# Designing a minibinder for a Flavobacteriaceae methyltransferase domain

A tyrosine on a loop, just past a run of helical leucines, was the landmark of the site studied here. The target was a methyltransferase type 11 domain-containing protein from Flavobacteriaceae, and the binder was a 67-residue minibinder. Every structure and effect below comes from a model's prediction of the interface, and none was confirmed by experiment.

Target sequence: MRTELKNKRKINVGSGNLAFNNDWFSCDIEILDITKKTDWYLLLGYYKVSNIFAEHVWEHLDDKDTDIANKNCYRFLKKNGRLRIAVPDGYHPSKDYIDYVKPNGTGLGADDHKILYNYSIMKEKLEKIGFKVKLLEYWDEHGVFHHEDWKDKHGKVMRSKRYDLRNADGSLSYTSLIVDAIK

Starting binder: MSIKEYAKEIKEILRKLLEIFLNEDGDPSNGETKEERIKRLEKVQKLYREYFIPGYFSSKSRRRRYF

Here is the predicted structure of the unmutated complex.
Amino acid sequence: MRTELKNKRKINVGSGNLAFNNDWFSCDIEILDITKKTDWYLLLGYYKVSNIFAEHVWEHLDDKDTDIANKNCYRFLKKNGRLRIAVPDGYHPSKDYIDYVKPNGTGLGADDHKILYNYSIMKEKLEKIGFKVKLLEYWDEHGVFHHEDWKDKHGKVMRSKRYDLRNADGSLSYTSLIVDAIK
Amino acid sequence: MSIKEYAKEIKEILRKLLEIFLNEDGDPSNGETKEERIKRLEKVQKLYREYFIPGYFSSKSRRRRYF
Repeated sequence: MRTELKNKRKINVGSGNLAFNNDWFSCDIEILDITKKTDWYLLLGYYKVSNIFAEHVWEHLDDKDTDIANKNCYRFLKKNGRLRIAVPDGYHPSKDYIDYVKPNGTGLGADDHKILYNYSIMKEKLEKIGFKVKLLEYWDEHGVFHHEDWKDKHGKVMRSKRYDLRNADGSLSYTSLIVDAIK
Repeated sequence: MSIKEYAKEIKEILRKLLEIFLNEDGDPSNGETKEERIKRLEKVQKLYREYFIPGYFSSKSRRRRYF
């Protein structure tokens, strides 16, 4: 990876090998452990970013670490900056889906999942920090799916209604809880 | 020790240096100005960005475990 951080306004955390366009700095835990405030200062100093994006990262954090990560994101976002989070949705109506994604579920990596989120839990945790929360895709407690036409420029969620290949037949076989948290 | 394990130990040293020299509010107890604190942070960042990060990582774990 080239070190192009100096002019990057957007950070994709827990990115694996997925590269975004030139506006994004993509990293994983070896570069930035989001629960370690010192890592944020090592990476950014006093610089604040306009966007932070995390696809299927928050479910690996326990309650304490979630609060730490949320506070760090808030600190390092500029005013009106946006944190976009996608996680497995605990209100998804499919039993097979829930069995796959729940903590210690059958899915790859689910043995490391700590929290099965729903929109209410995620919103509450983010609002506690001071974020204004927008719900982009979520199931509610009545089994109804809600979505809006969110823009890719703030983070393209692959595991979503419109991008997950498991939904190619028009089904909602795989969706994430997707939220924007605005500073 | 592998290259990744060695790099991890270097990162821990840099974290400890940062903790000694900087916190959220800086260290006014020794008369340090805001500008001096920024310069100190920039030195630690330079080590991190120029020696730790280059060439190693587009990290992984992009969570393609689809479910």

Each round mutated the baseline, meaning the best design up to that point. The starting binder could not be placed reliably on the target.

## The binder's helices and loops

Round 1 paired L14->V in helix 1 with E24->A in a loop, and ranked lower. Both side chains became smaller, but neither design had a dependable pose, so no contact could explain the drop.

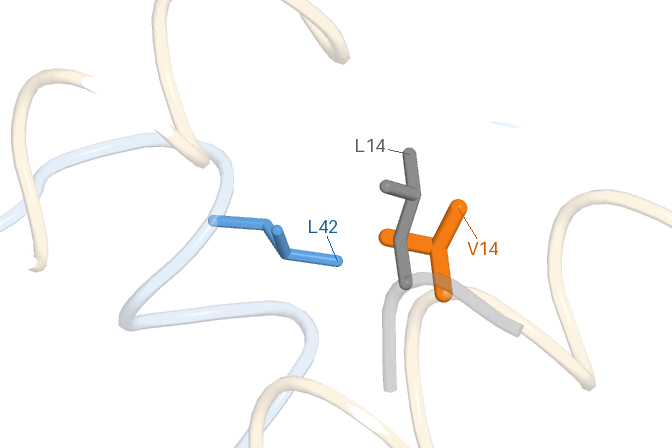
L14->V is shown with target L42, with the old side chain in gray, the new one in orange and the target in blue. Throughout, dashed lines are the polar contacts of just the one model drawn; the discussion ignores those that don't recur across predictions.

In round 2, Y66->D left predicted binding about the same. An aromatic ring in the binder's tail became an acid, the placement stayed uncertain, and the mutation was not kept.

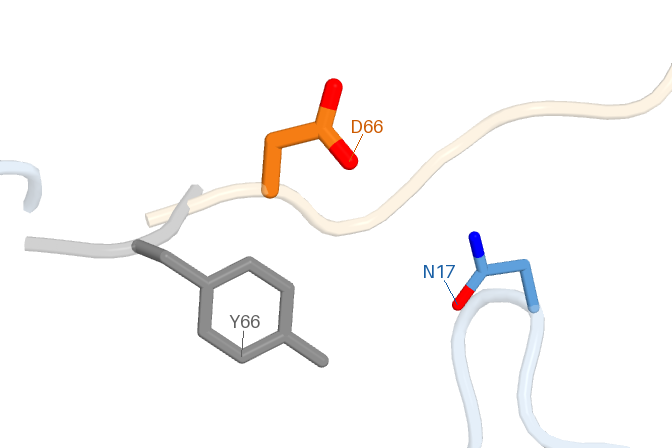
Y66->D is shown with target N17, the old binder overlaid on the new pose.

R62->E, in round 3, also ranked about level. Reversing this loop charge did not settle the pose, and the starting design remained the baseline.

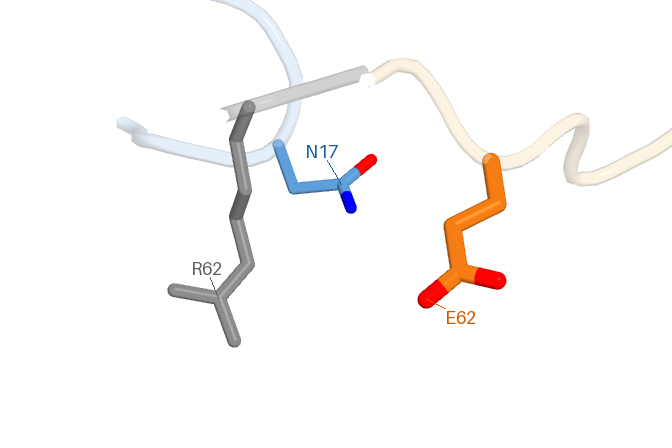
R62->E is shown with target N17, the old binder overlaid on the new pose.

## The target helix from T38 to L44 and the loop at Y46

Round 4 made L41->I in helix 2, which was predicted to strengthen binding and became the baseline. The binder now took a defined position, with its I41 against target Y46. Isoleucine matches leucine in size but branches closer to the backbone, so its shape may have suited the ring better.

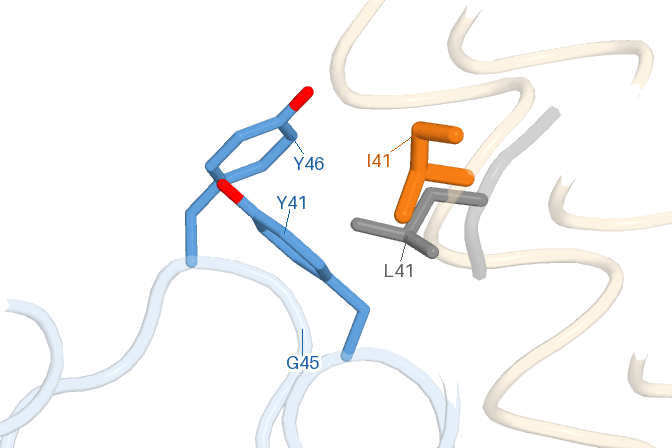
L41->I is shown with target Y41, G45 and Y46.

Round 5 combined R15->L, Q45->F and F57->K, and ranked far lower. In the baseline, binder R15 lay against target T38 and formed a salt bridge with target D39. Binder Q45 touched target L43 and L44 and hydrogen-bonded to their backbone, while binder F57 rested on target I31. The variant had no reliable pose. Removing the polar groups or bringing a charge toward a hydrophobic residue could each have contributed.

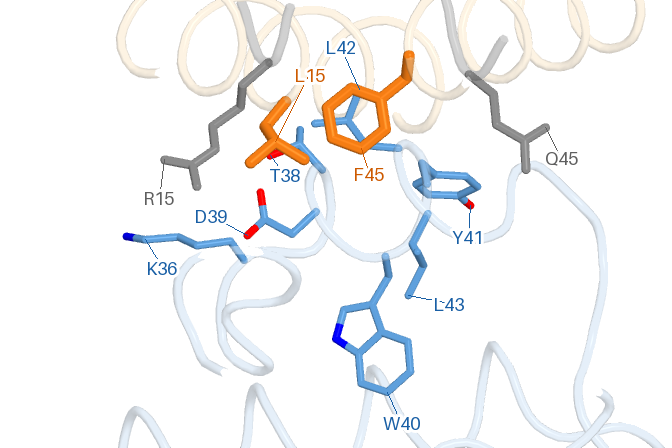
Q45->F and R15->L are shown on the earlier pose, with target residues including T38, D39, L42 and L43.

Together, L14->F, R15->Y and L22->V were predicted to weaken binding in round 6. Binder L14 had only grazed target L42, and binder L22 had leaned on target Y41. Tyrosine at position 15 could not preserve the salt bridge to target D39, a plausible cost, although the variant's uncertain placement left the cause open.

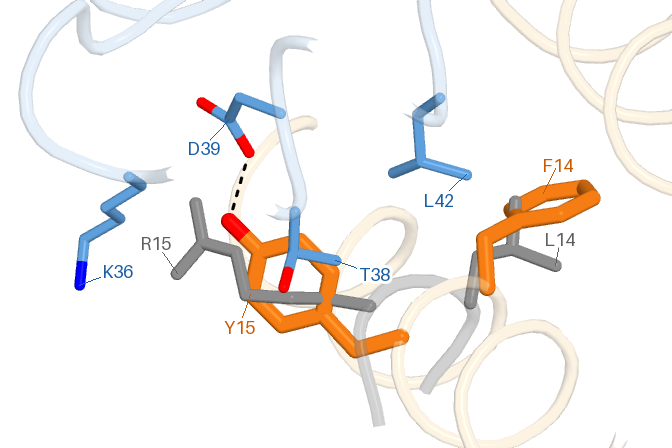
R15->Y and L14->F are shown with target K36, T38, D39 and L42.

Round 7 tried L18->R with Y56->L, a pair predicted to diminish binding sharply. Binder L18 had nestled among target T38, Y41 and L42, and binder Y56 had covered target E30 and I31. The defined pose disappeared, perhaps because arginine brought a charge into a largely nonpolar patch, or because leucine offered less surface than the ring.

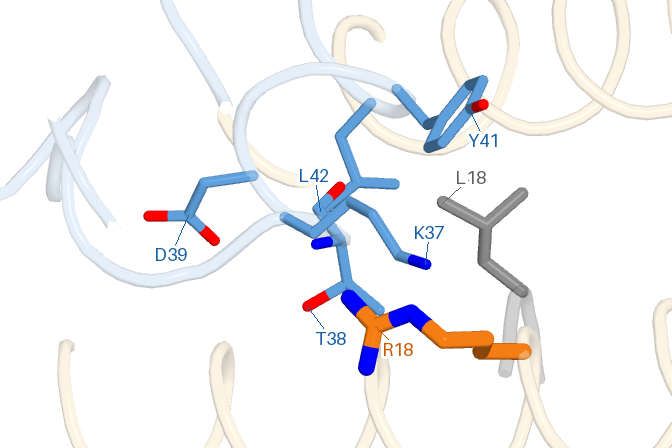
L18->R is shown on the earlier pose, with target residues including T38, Y41 and L42.

In round 8, I10->L, L18->M and E42->L ranked higher, and all were carried forward. Binder M18 kept the contacts with target T38, Y41 and L42. The binder's new L42 reached target Y46, whereas the glutamate had lacked a lasting partner, and position 10 still had none. More nonpolar surface against the tyrosine may have helped, but the pose also moved. Binder R15 traded target T38 for L42, binder Q45 moved a backbone hydrogen bond from target L44 to L42, and binder I53 met target L43. Binder K11 lost its salt bridge to target D39.

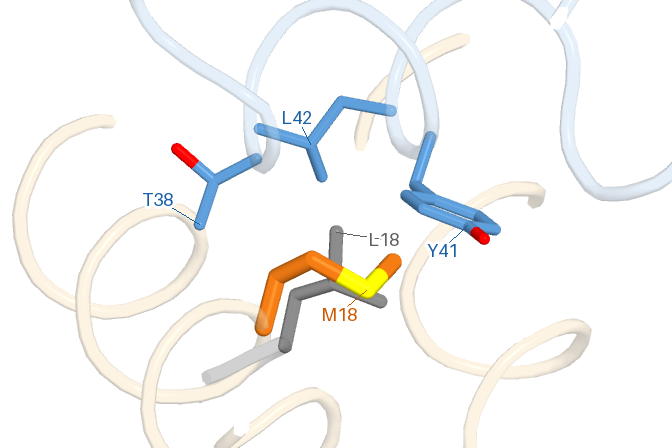
L18->M is shown with target T38, Y41 and L42.

Round 9 introduced M18->F and I41->N, which were predicted to weaken binding. The binder could no longer be placed with confidence. A rigid ring may have fitted target T38, Y41 and L42 less well than methionine or leucine, and polar asparagine may have been a poor partner for target Y46.

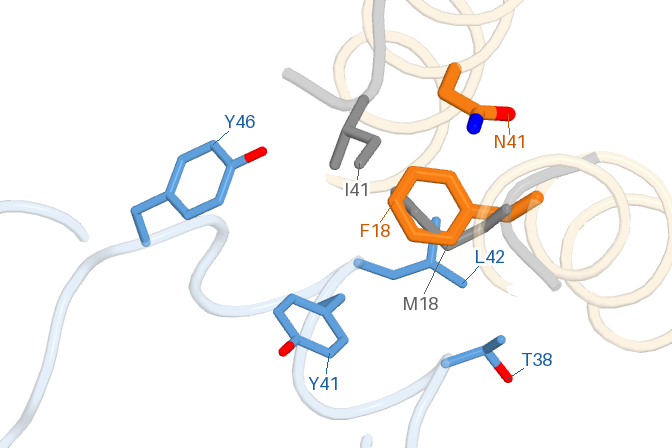
M18->F and I41->N are shown with target T38, Y41, L42 and Y46.

With E19->A and Y48->M, round 10 ranked far below the baseline. Binder E19 had touched target T38, and binder Y48 had pressed against target L42. No trustworthy pose remained. Losing the aromatic ring was a plausible cause, but its effect could not be separated from that of trimming the glutamate.

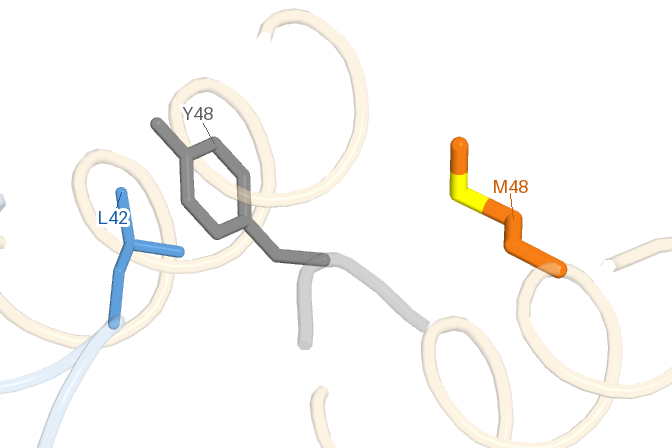
Y48->M is shown on the earlier pose with target L42.

## Binder helix 2, from target G45 to I31 and the N-terminus

Round 11 brought Q45->N and F57->Y, which were predicted to boost binding and entered the baseline. The shorter amide of binder N45 kept the hydrogen bonds to the backbone of target L42 and L43 and still touched target G45. Binder F57 had by then been lying against target L5, whereas Y57, with its added hydroxyl, hydrogen-bonded to the backbone of target S26.

The pose shifted again. Binder K11 regained its salt bridge to target D39, binder R15 reached target K36, and binder Y48 hydrogen-bonded to the backbone of target I31, while binder I53 left target L43. The added polar contacts may have accounted for the gain.

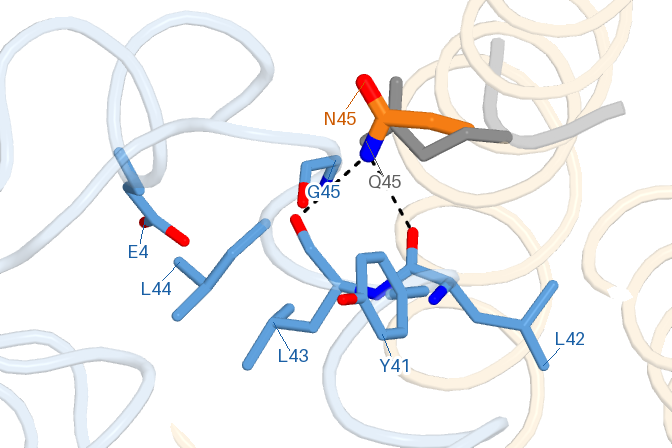
Q45->N is shown with target residues including L42, L43, L44 and G45.

Round 12 made I38->E, R49->I, F52->W and I53->L, and the set ranked higher, becoming the baseline. Binder R49 had only brushed the target, but I49 settled against target R2, L5 and L43. Binder W52 made firm contact with target I31, which phenylalanine had hardly reached. Binder L53 kept target I31 and added M1 and F25, while binder E38 stayed against target Y46.

Elsewhere, binder K11 gained a hydrogen bond to the backbone of target I31, and binder Y57 met target M1. Fuller hydrophobic packing probably helped, though no single mutation could be credited.

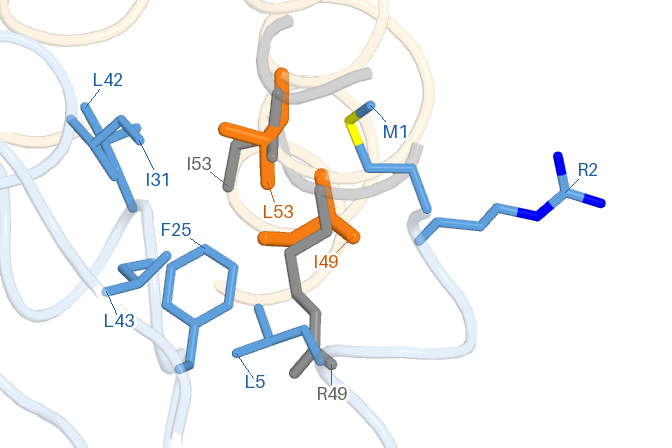
R49->I and I53->L are shown with target residues including M1, R2, L5, F25, I31 and L43.

## The rim of the interface and target I31

F21->A and F67->Q left the ranking essentially unchanged in round 13 and were not kept. Binder position 21 had no stable contact in either form. The tail lost its contact between binder F67 and target L18, binder Y57 parted from target M1, and binder R15 came near the like charge of target K36. These changes apparently had little net cost.

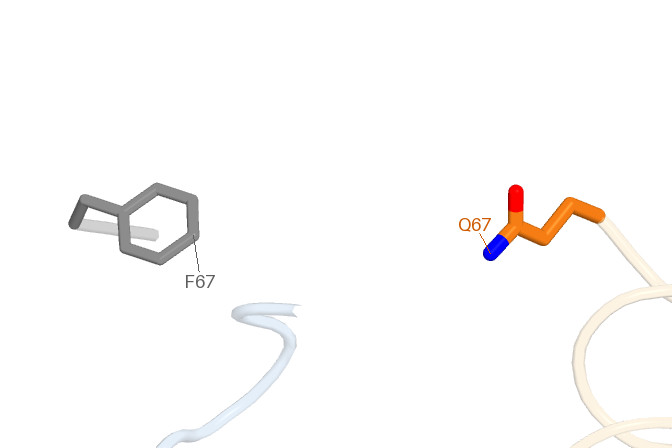
F67->Q is shown with the old binder overlaid on the new pose and no target residue near enough to draw.

Round 14 tested S2->T, K34->G and S59->A, with little change in predicted binding. None of these positions held a lasting contact before or after, and the baseline stood.

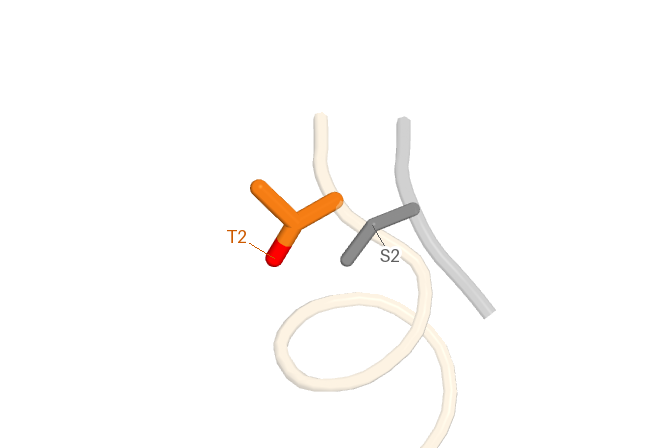
S2->T is shown with no target residue near enough to draw.

In round 15, W52->I alone was predicted to diminish binding. Isoleucine only skimmed target I31, suggesting that tryptophan's reach and broad face mattered beyond simple hydrophobicity. Binder K11 also lost its links to target I31 and D39, and binder R15 left target K36. New contacts from binder R15, E19 and L53 to target L42, T38 and L43, respectively, evidently did not compensate.

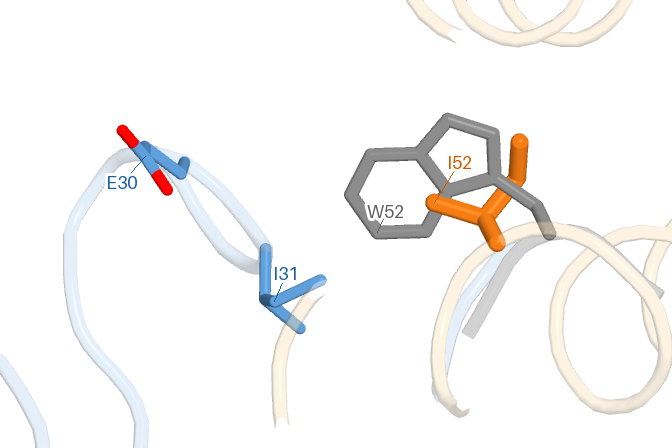
W52->I is shown with target E30 and I31.

## The whole interface

The design from round 12 was the best overall, ranking far higher than the start with a confidently predicted interface. It carried I10->L, L18->M, I38->E, L41->I, E42->L, Q45->N, R49->I, F52->W, I53->L and F57->Y.

Final binder: MSIKEYAKELKEILRKLMEIFLNEDGDPSNGETKEEREKRILKVNKLYIEYWLPGYYSSKSRRRRYF

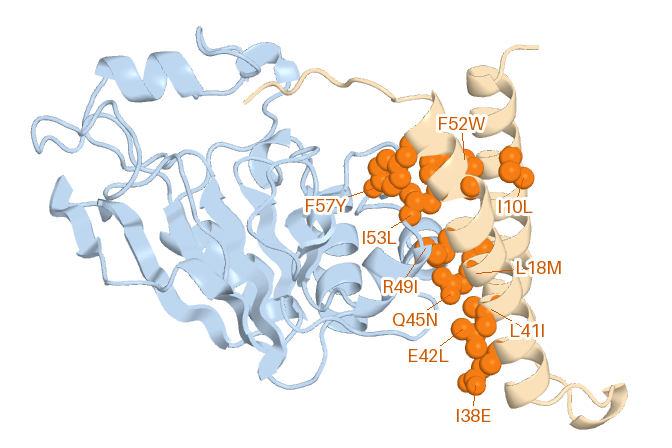
The final complex is shown with the target in pale blue, the binder in pale orange and side chains that differ from the start as orange spheres.

The predictions favored a broad hydrophobic face. Aliphatic side chains at binder positions 41 and 42 met target Y46, and binder M18 and L22 covered the patch around target T38 and Y41. Binder I49 and L53 reached the target's N-terminal residues, L43 and F25. Aromatic side chains at binder positions 48, 52, 56 and 57 gathered around target I31. Of these choices, only isoleucine over leucine at 41 and tryptophan over isoleucine at 52 were tested alone.

The favored polar residues had specific partners: positive charges at binder positions 11 and 15 for target D39, and a small amide at 45 for the backbone of target L42 and L43. The tested changes in the binder's tail mattered little. The predictions argued against shrinking W52 and, on the less direct evidence of combined mutations, against removing the charge at 15, the amide at 45 or the rings at 48 and 56, placing a charge or ring at 18, or making 41 polar.